The target is a Barstar family protein from Paracoccus. Its binding site combines acidic loops and helices with exposed hydrophobic side chains, and the binder is a 72-residue miniprotein.

Target sequence: MTNSLVTIDGDAIPSWQAFHDTFSTKLGFPDFYGRNMDAWIDCMSSLGDADGGLTSVHLAPGEVLTIRVTDQKALQDRHPDIWAGLVDGAAFVNWRAIESGNRALIALAYHD

Starting binder: NPHYSKKFIRILVGKEEDADEITRVLQENGFDITPEFAPDGSLVARLNRKYTKEEIIEAQRLAYEKLNELRQ

Predicted structure:
């Protein structure tokens, strides 16, 4: 059974290094992961590709990965560039999927 | 892997000249691809033959390593 929920603790993300460590560890990005938001977008875009090699987590047809962010307001207040990067990156993954005739792949779930 | 069905590799590169460099690297390393630069800034490299999952990962590794180099 494929896990369609990942929880990110905003308090555990004090830096871009921590952001990339968190996502690469939880979703199994490859060791050549470039640790930038374009690479993040490409890795996350592969969630819908059952044969994809950029993640160890793959969504079944029609599934959405829910990214639950705890302590979101603290993350946004302390690191607005990281929060904006997550929001904008997720939006671009979904936009790109829809432009290609596919379904949105990511839902952000947060509450302060 | 006899179950492989991937038809293309998509890489967000931003610039068409960087997409051209990545295409060159892939072709020089024996990957038979047809490139297209998409409006969103992606290289879409259509695979002209079937590749194993391991071969696709190697192509992705070559592409991302080149992209990382180009961004420095």
């Amino acid at each position: 059974m494929t896990n369609s929920l990942v929880t990110i603790d905003g308090d555990a993300i004090p830096s871009w290094q921590a952001f990339h460590d968190t996502f690469s560890t939880k979703l199994g990005f490859p060791d050549f992961y470039g640790r930038n938001m374009d690479a993040w977008i490409d890795c996350m875009s592969s969630l819908g590709d059952a044969d994809g090699g950029l993640t160890s987590v793959h969504l079944a047809p029609g599934e959405v990965l829910t990214i639950r962010v705890t302590d979101q307001k603290a993350l946004q207040d302390r690191h607005p560039d990281i929060w904006a990067g997550l929001v904008d990156g997720a939006a671009f993954v979904n936009w790109r999927a829809i432009e290609s005739g596919n379904r949105a792949l990511i839902a952000l779930a947060y509450h302060d | 892997n006899p179950h492989y069905s991937k038809k293309f590799i998509r890489i967000l590169v931003g610039k068409e000249e960087d997409a051209d460099e990545i295409t060159r690297v892939l072709q020089e390393n024996g990957f038979d691809i047809t490139p297209e630069f998409a409006p969103d800034g992606s290289l879409v490299a259509r695979l002209n033959r079937k590749y194993t999952k391991e071969e696709i990962i190697e192509a992705q590794r070559l592409a991302y390593e080149k992209l990382n180099e180009l961004r420095q």

On the target, the site takes in helix residues D38, I41, D42, F92, R96 and S100, and loop residues D31, F32, G34, N36, D49 and D51 to L54. All structures here are computed, as is every verdict on whether binding rises, falls or holds; nothing is measured. Each round makes a substitution in the running best, initially the starting binder.

The first round is D40M. The binder's D40, in a loop, packs against target F92 and forms a salt bridge with target R96. Computed binding goes down sharply, and the substitution is dropped. The variant has no reliable pose, so new contacts cannot be read, but losing a negative charge beside R96 is a plausible cause.

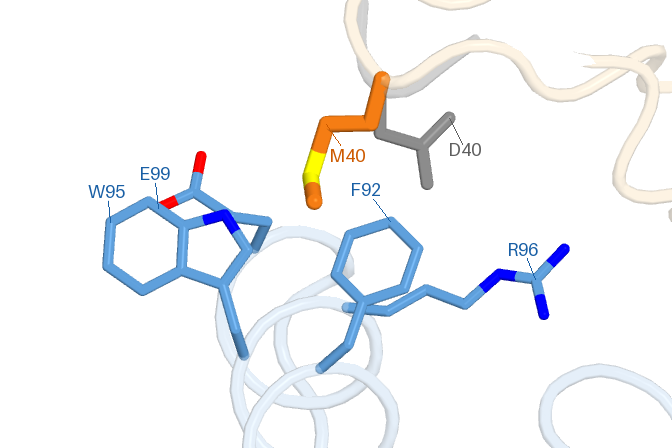
D40M laid onto the earlier pose near target F92, W95, R96 and E99, with the old side chain gray, the new one orange and target residues blue. Dashes in these pictures mark polar contacts in a single prediction; the text goes by what most predictions agree on, which may be fewer bonds.

Next, R10A shortens an arginine on the binder's first strand that lies against target R96, despite their like charges. This is expected to hurt badly and is not kept. No trustworthy pose emerges. The long side chain's packing may be worth more than the repulsion costs, so a nearby like charge is not automatically a flaw.

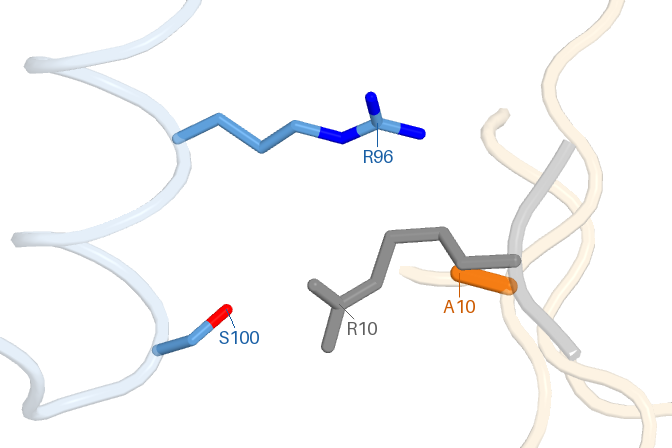
R10A laid onto the earlier pose, with target R96 and S100.

D40R reverses the charge of the binder aspartate that touches target F92 and pairs with R96. The variant ranks worse and is set aside. Its placement is uncertain, but an arginine here would face R96, probably turning attraction into repulsion.

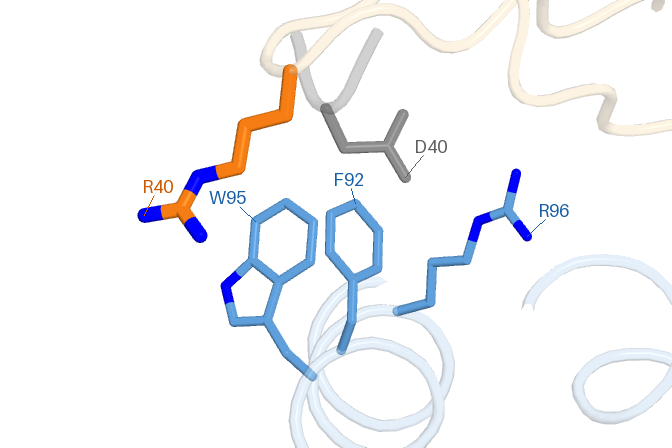
D40R with target F92, W95 and R96.

Q60R changes a glutamine on the binder's second helix that rests on target F32 and L54. The modelled interaction gets stronger, and this becomes the running best. Arginine keeps that packing and adds a hydrogen bond to the backbone of target G52. Elsewhere, binder K53 now meets target D51, while binder Y64 loses touch with target L54. Arginine likely suits the spot because its stem can cover hydrophobic surface while its tip reaches the backbone.

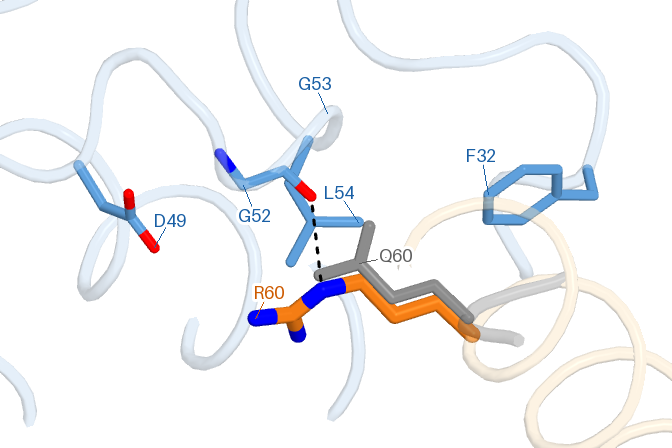
Q60R with target F32, D49, G52, G53 and L54.

K7L replaces a binder loop lysine with no steady target contact. The change is predicted to be neutral, and lysine stays. Leucine also makes no lasting contact, which presumably explains the indifference.

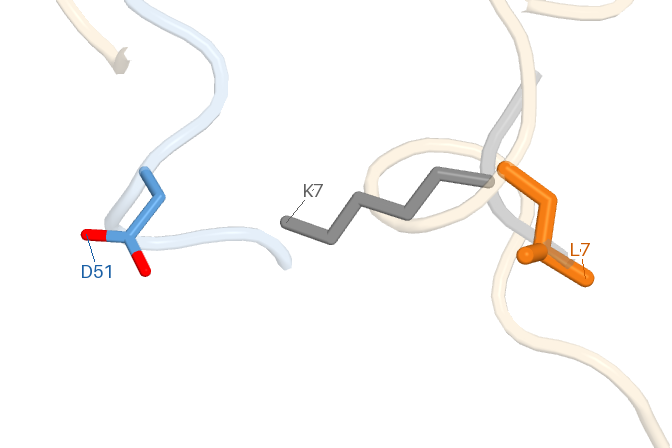
K7L with target D51.

With D40F, an aromatic ring replaces the binder aspartate lying against target F92 and R96. Computed binding goes down, so the aspartate remains. Phenylalanine still packs on F92 but cannot form the salt bridge, suggesting that hydrophobic contact does not make up for the missing charge.

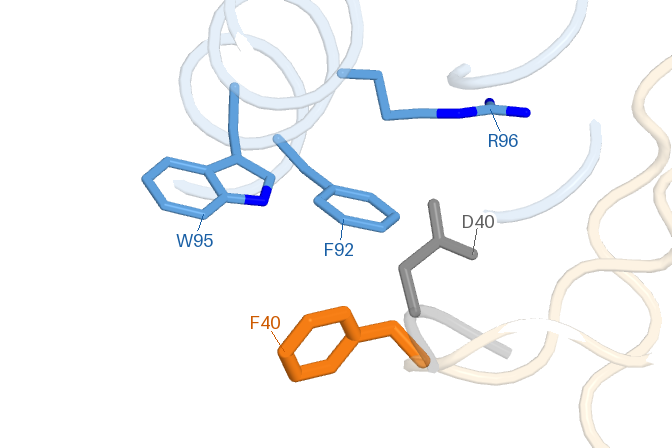
D40F with target F92, W95 and R96.

R61K alters a residue of the binder's second helix that leans on target F32. The variant ranks about the same and is not adopted. Lysine leans on F32 too, so either long, basic side chain seems adequate for that contact.

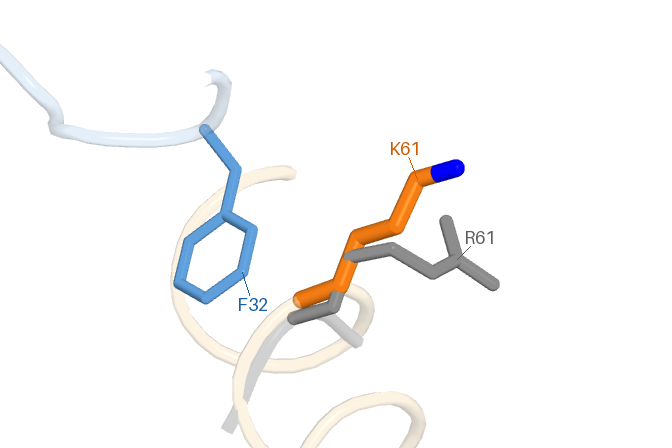
R61K with target F32.

D40E lengthens by one carbon the binder acid that contacts target F92 and R96. The modelled interaction is essentially unchanged, and D40 is retained. Glutamate packs on target F92 and W95, though the salt bridge is no longer seen. Of the replacements tried here, only the acid holds level, so negative charge in this neighbourhood may matter more than one exact pairing.

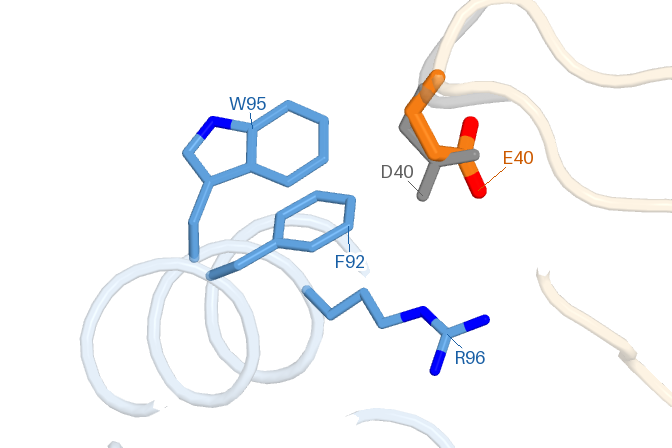
D40E with target F92, W95 and R96.

E54A trims a glutamate on the binder's second helix that has no stable contact with the target. Computed binding holds steady, and the running best stands. Alanine makes no contact either, consistent with a position outside the interface.

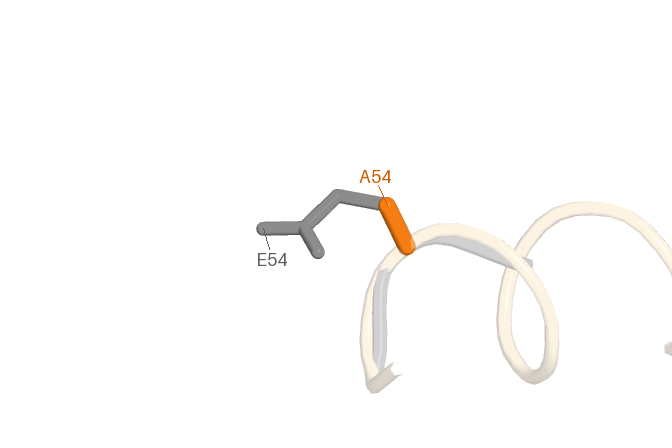
E54A, with no target residue close enough to be drawn.

L12E puts an acid on the binder's first strand, where leucine packs against target D38, I41 and F92 and its backbone hydrogen-bonds to target D42. The substitution is predicted to be deleterious and is discarded. No dependable pose is found. Glutamate is probably a poor match for a hydrophobic patch flanked by aspartates.

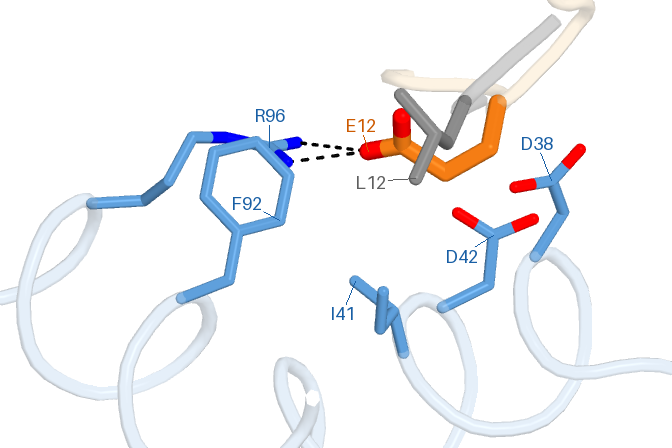
L12E with target D38, I41, D42, F92 and R96.

R60M swaps out the binder arginine that covers target F32 and L54 and bonds to the G52 backbone. It ranks worse, and arginine stays. The pose is unresolved, but methionine cannot donate that hydrogen bond, so a long hydrophobic chain alone appears insufficient.

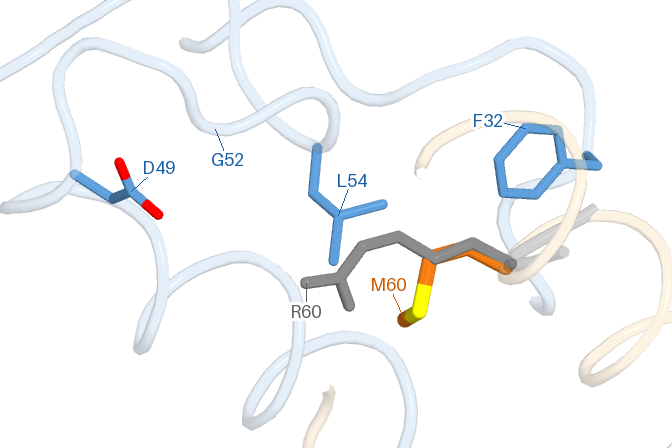
R60M with target F32, D49, G52 and L54.

Y64K replaces a tyrosine on the binder's second helix that packs against target F32 and D42 and hydrogen-bonds to the latter. The modelled interaction gets much weaker, so Y64 is kept. The variant cannot be placed with confidence. Although lysine complements D42 in charge, it likely cannot match a flat ring that also positions a hydroxyl.

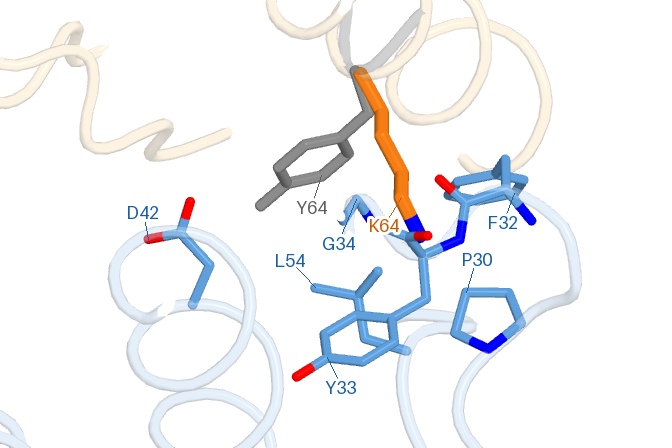
Y64K laid onto the earlier pose, with target P30, F32, Y33, G34, D42 and L54.

L12A shrinks the binder leucine seated on target D38, I41 and F92. Computed binding falls steeply, and the change is rejected. There is no convincing pose. Alanine could still make the backbone hydrogen bond to target D42, so together with L12E this points to a need for hydrophobic bulk.

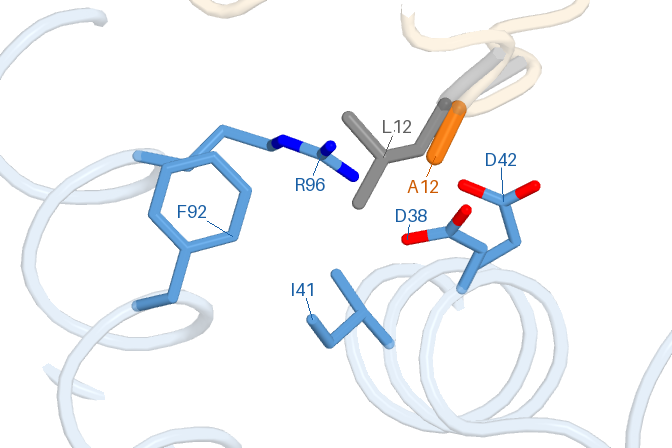
L12A with target D38, I41, D42, F92 and R96.

R71Y acts near the end of the binder's second helix, where arginine hydrogen-bonds to target N36 and both packs and forms a salt bridge with target D38. The variant ranks far better and becomes the running best. Tyrosine packs on N36 and hydrogen-bonds to D38. Far along the interface, binder Y4 gains a hydrogen bond to target D49 and packing on D49 and G52. The ring may seat the whole binder more favorably, outweighing the lost salt bridge.

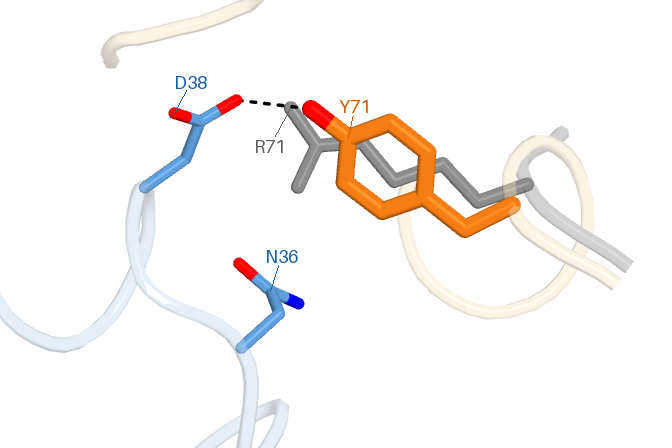
R71Y with target N36 and D38.

R60M is now tried with Y71 present, again removing the binder arginine that touches target F32, L54 and the G52 backbone. It is expected to hurt greatly and is dropped. Once more the pose is unreliable. Seeing a loss in both backgrounds supports the inference that arginine's polar tip matters.

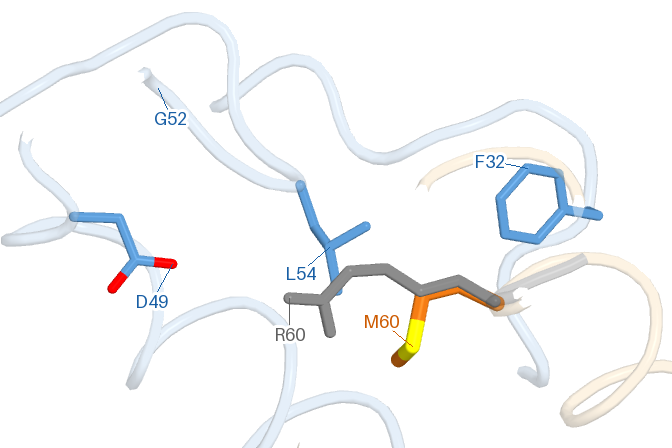
R60M in the Y71 background, with target F32, D49, G52 and L54.

K6N changes a binder loop lysine that, in the running best, packs against target D49. The predicted effect is strongly deleterious, and K6 remains. Asparagine makes no steady contact, and binder Y4 loses its hydrogen bond to D49 and its packing on target D51 and G52. The long, positive lysine probably helps hold this loop against the acidic surface.

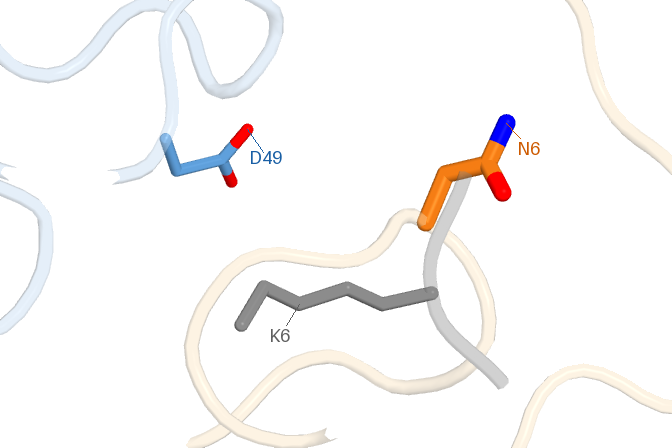
K6N with target D49.

E58R reverses a charge on the binder's second helix, at a position with no lasting target contact. Computed binding goes up, and the variant takes over as the running best. The arginine makes no steady contact itself, but binder R61 gains a salt bridge with target D31. Removing the glutamate one helical turn away may free R61, or the added positive charge may simply suit an acidic target.

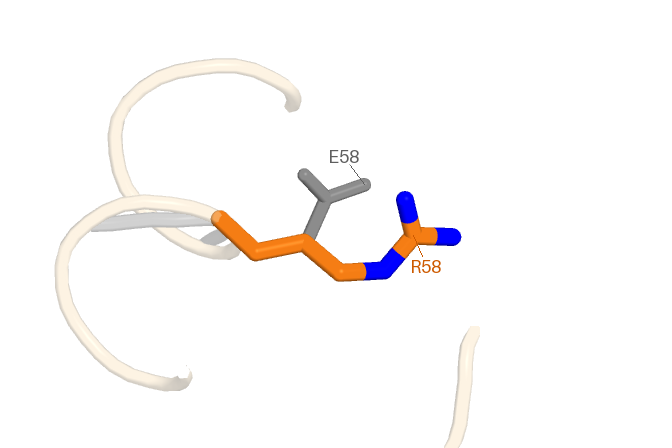
E58R, with no target residue close enough to be drawn.

N68R enlarges a residue on the binder's second helix that only grazes target F32, G34 and N36. The modelled interaction weakens greatly, and the substitution is not carried forward. Arginine merely brushes F32. Binder I57 gains packing on F32, but binder Y4 loses its contacts with target D49 and its packing on D51. The larger side chain may shift the binder, though the local contacts do not explain so large a loss.

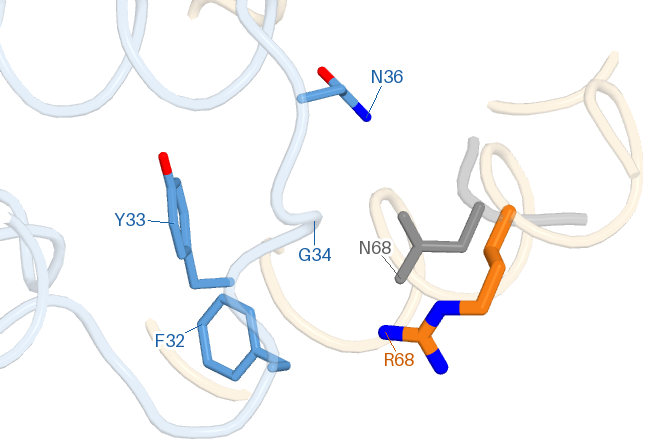
N68R with target F32, Y33, G34 and N36.

The best design overall is Q60R+R71Y+E58R. It ranks far better than the start in computed binding, and its interface is predicted with confidence. In this model, binder Y71 still packs on target N36, though its hydrogen bond to D38 is no longer seen.

Final binder: NPHYSKKFIRILVGKEEDADEITRVLQENGFDITPEFAPDGSLVARLNRKYTKEEIIRARRLAYEKLNELYQ

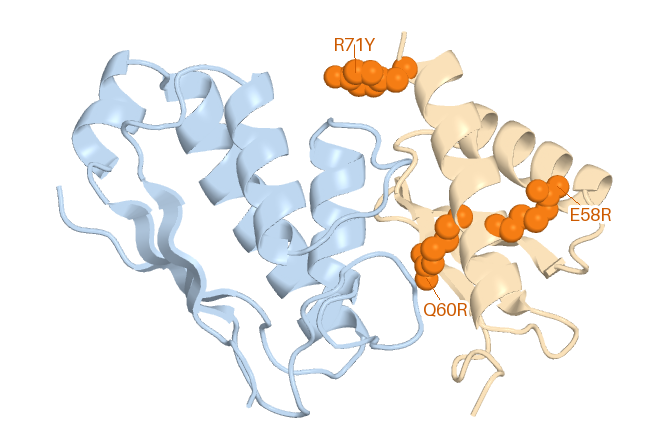
The final complex, with the target pale blue, the binder pale orange and side chains that differ from the start shown as orange spheres.

For this target, the predictions favor a bulky hydrophobic side chain at binder position 12, over target I41 and F92, and an acid at binder position 40 with arginine at 10, both near target R96. Along the binder's second helix, they favor arginine at 60, spanning target F32, L54 and the G52 backbone; tyrosine at 64, against target F32 and D42; and tyrosine at 71, against target N36. Basic residues suit binder positions 58 and 61, with the latter reaching target D31, while binder K6 and Y4 engage the target's D49 loop. Binder positions 7 and 54 tolerate the changes tried.

The predictions argue against shrinking binder positions 6, 10 or 12, putting an acid at 12, removing the acid at 40, or using methionine at 60. They also disfavor lysine at 64 and arginine at 68: even on this acidic surface, positive charge appears useful only where the side chain fits.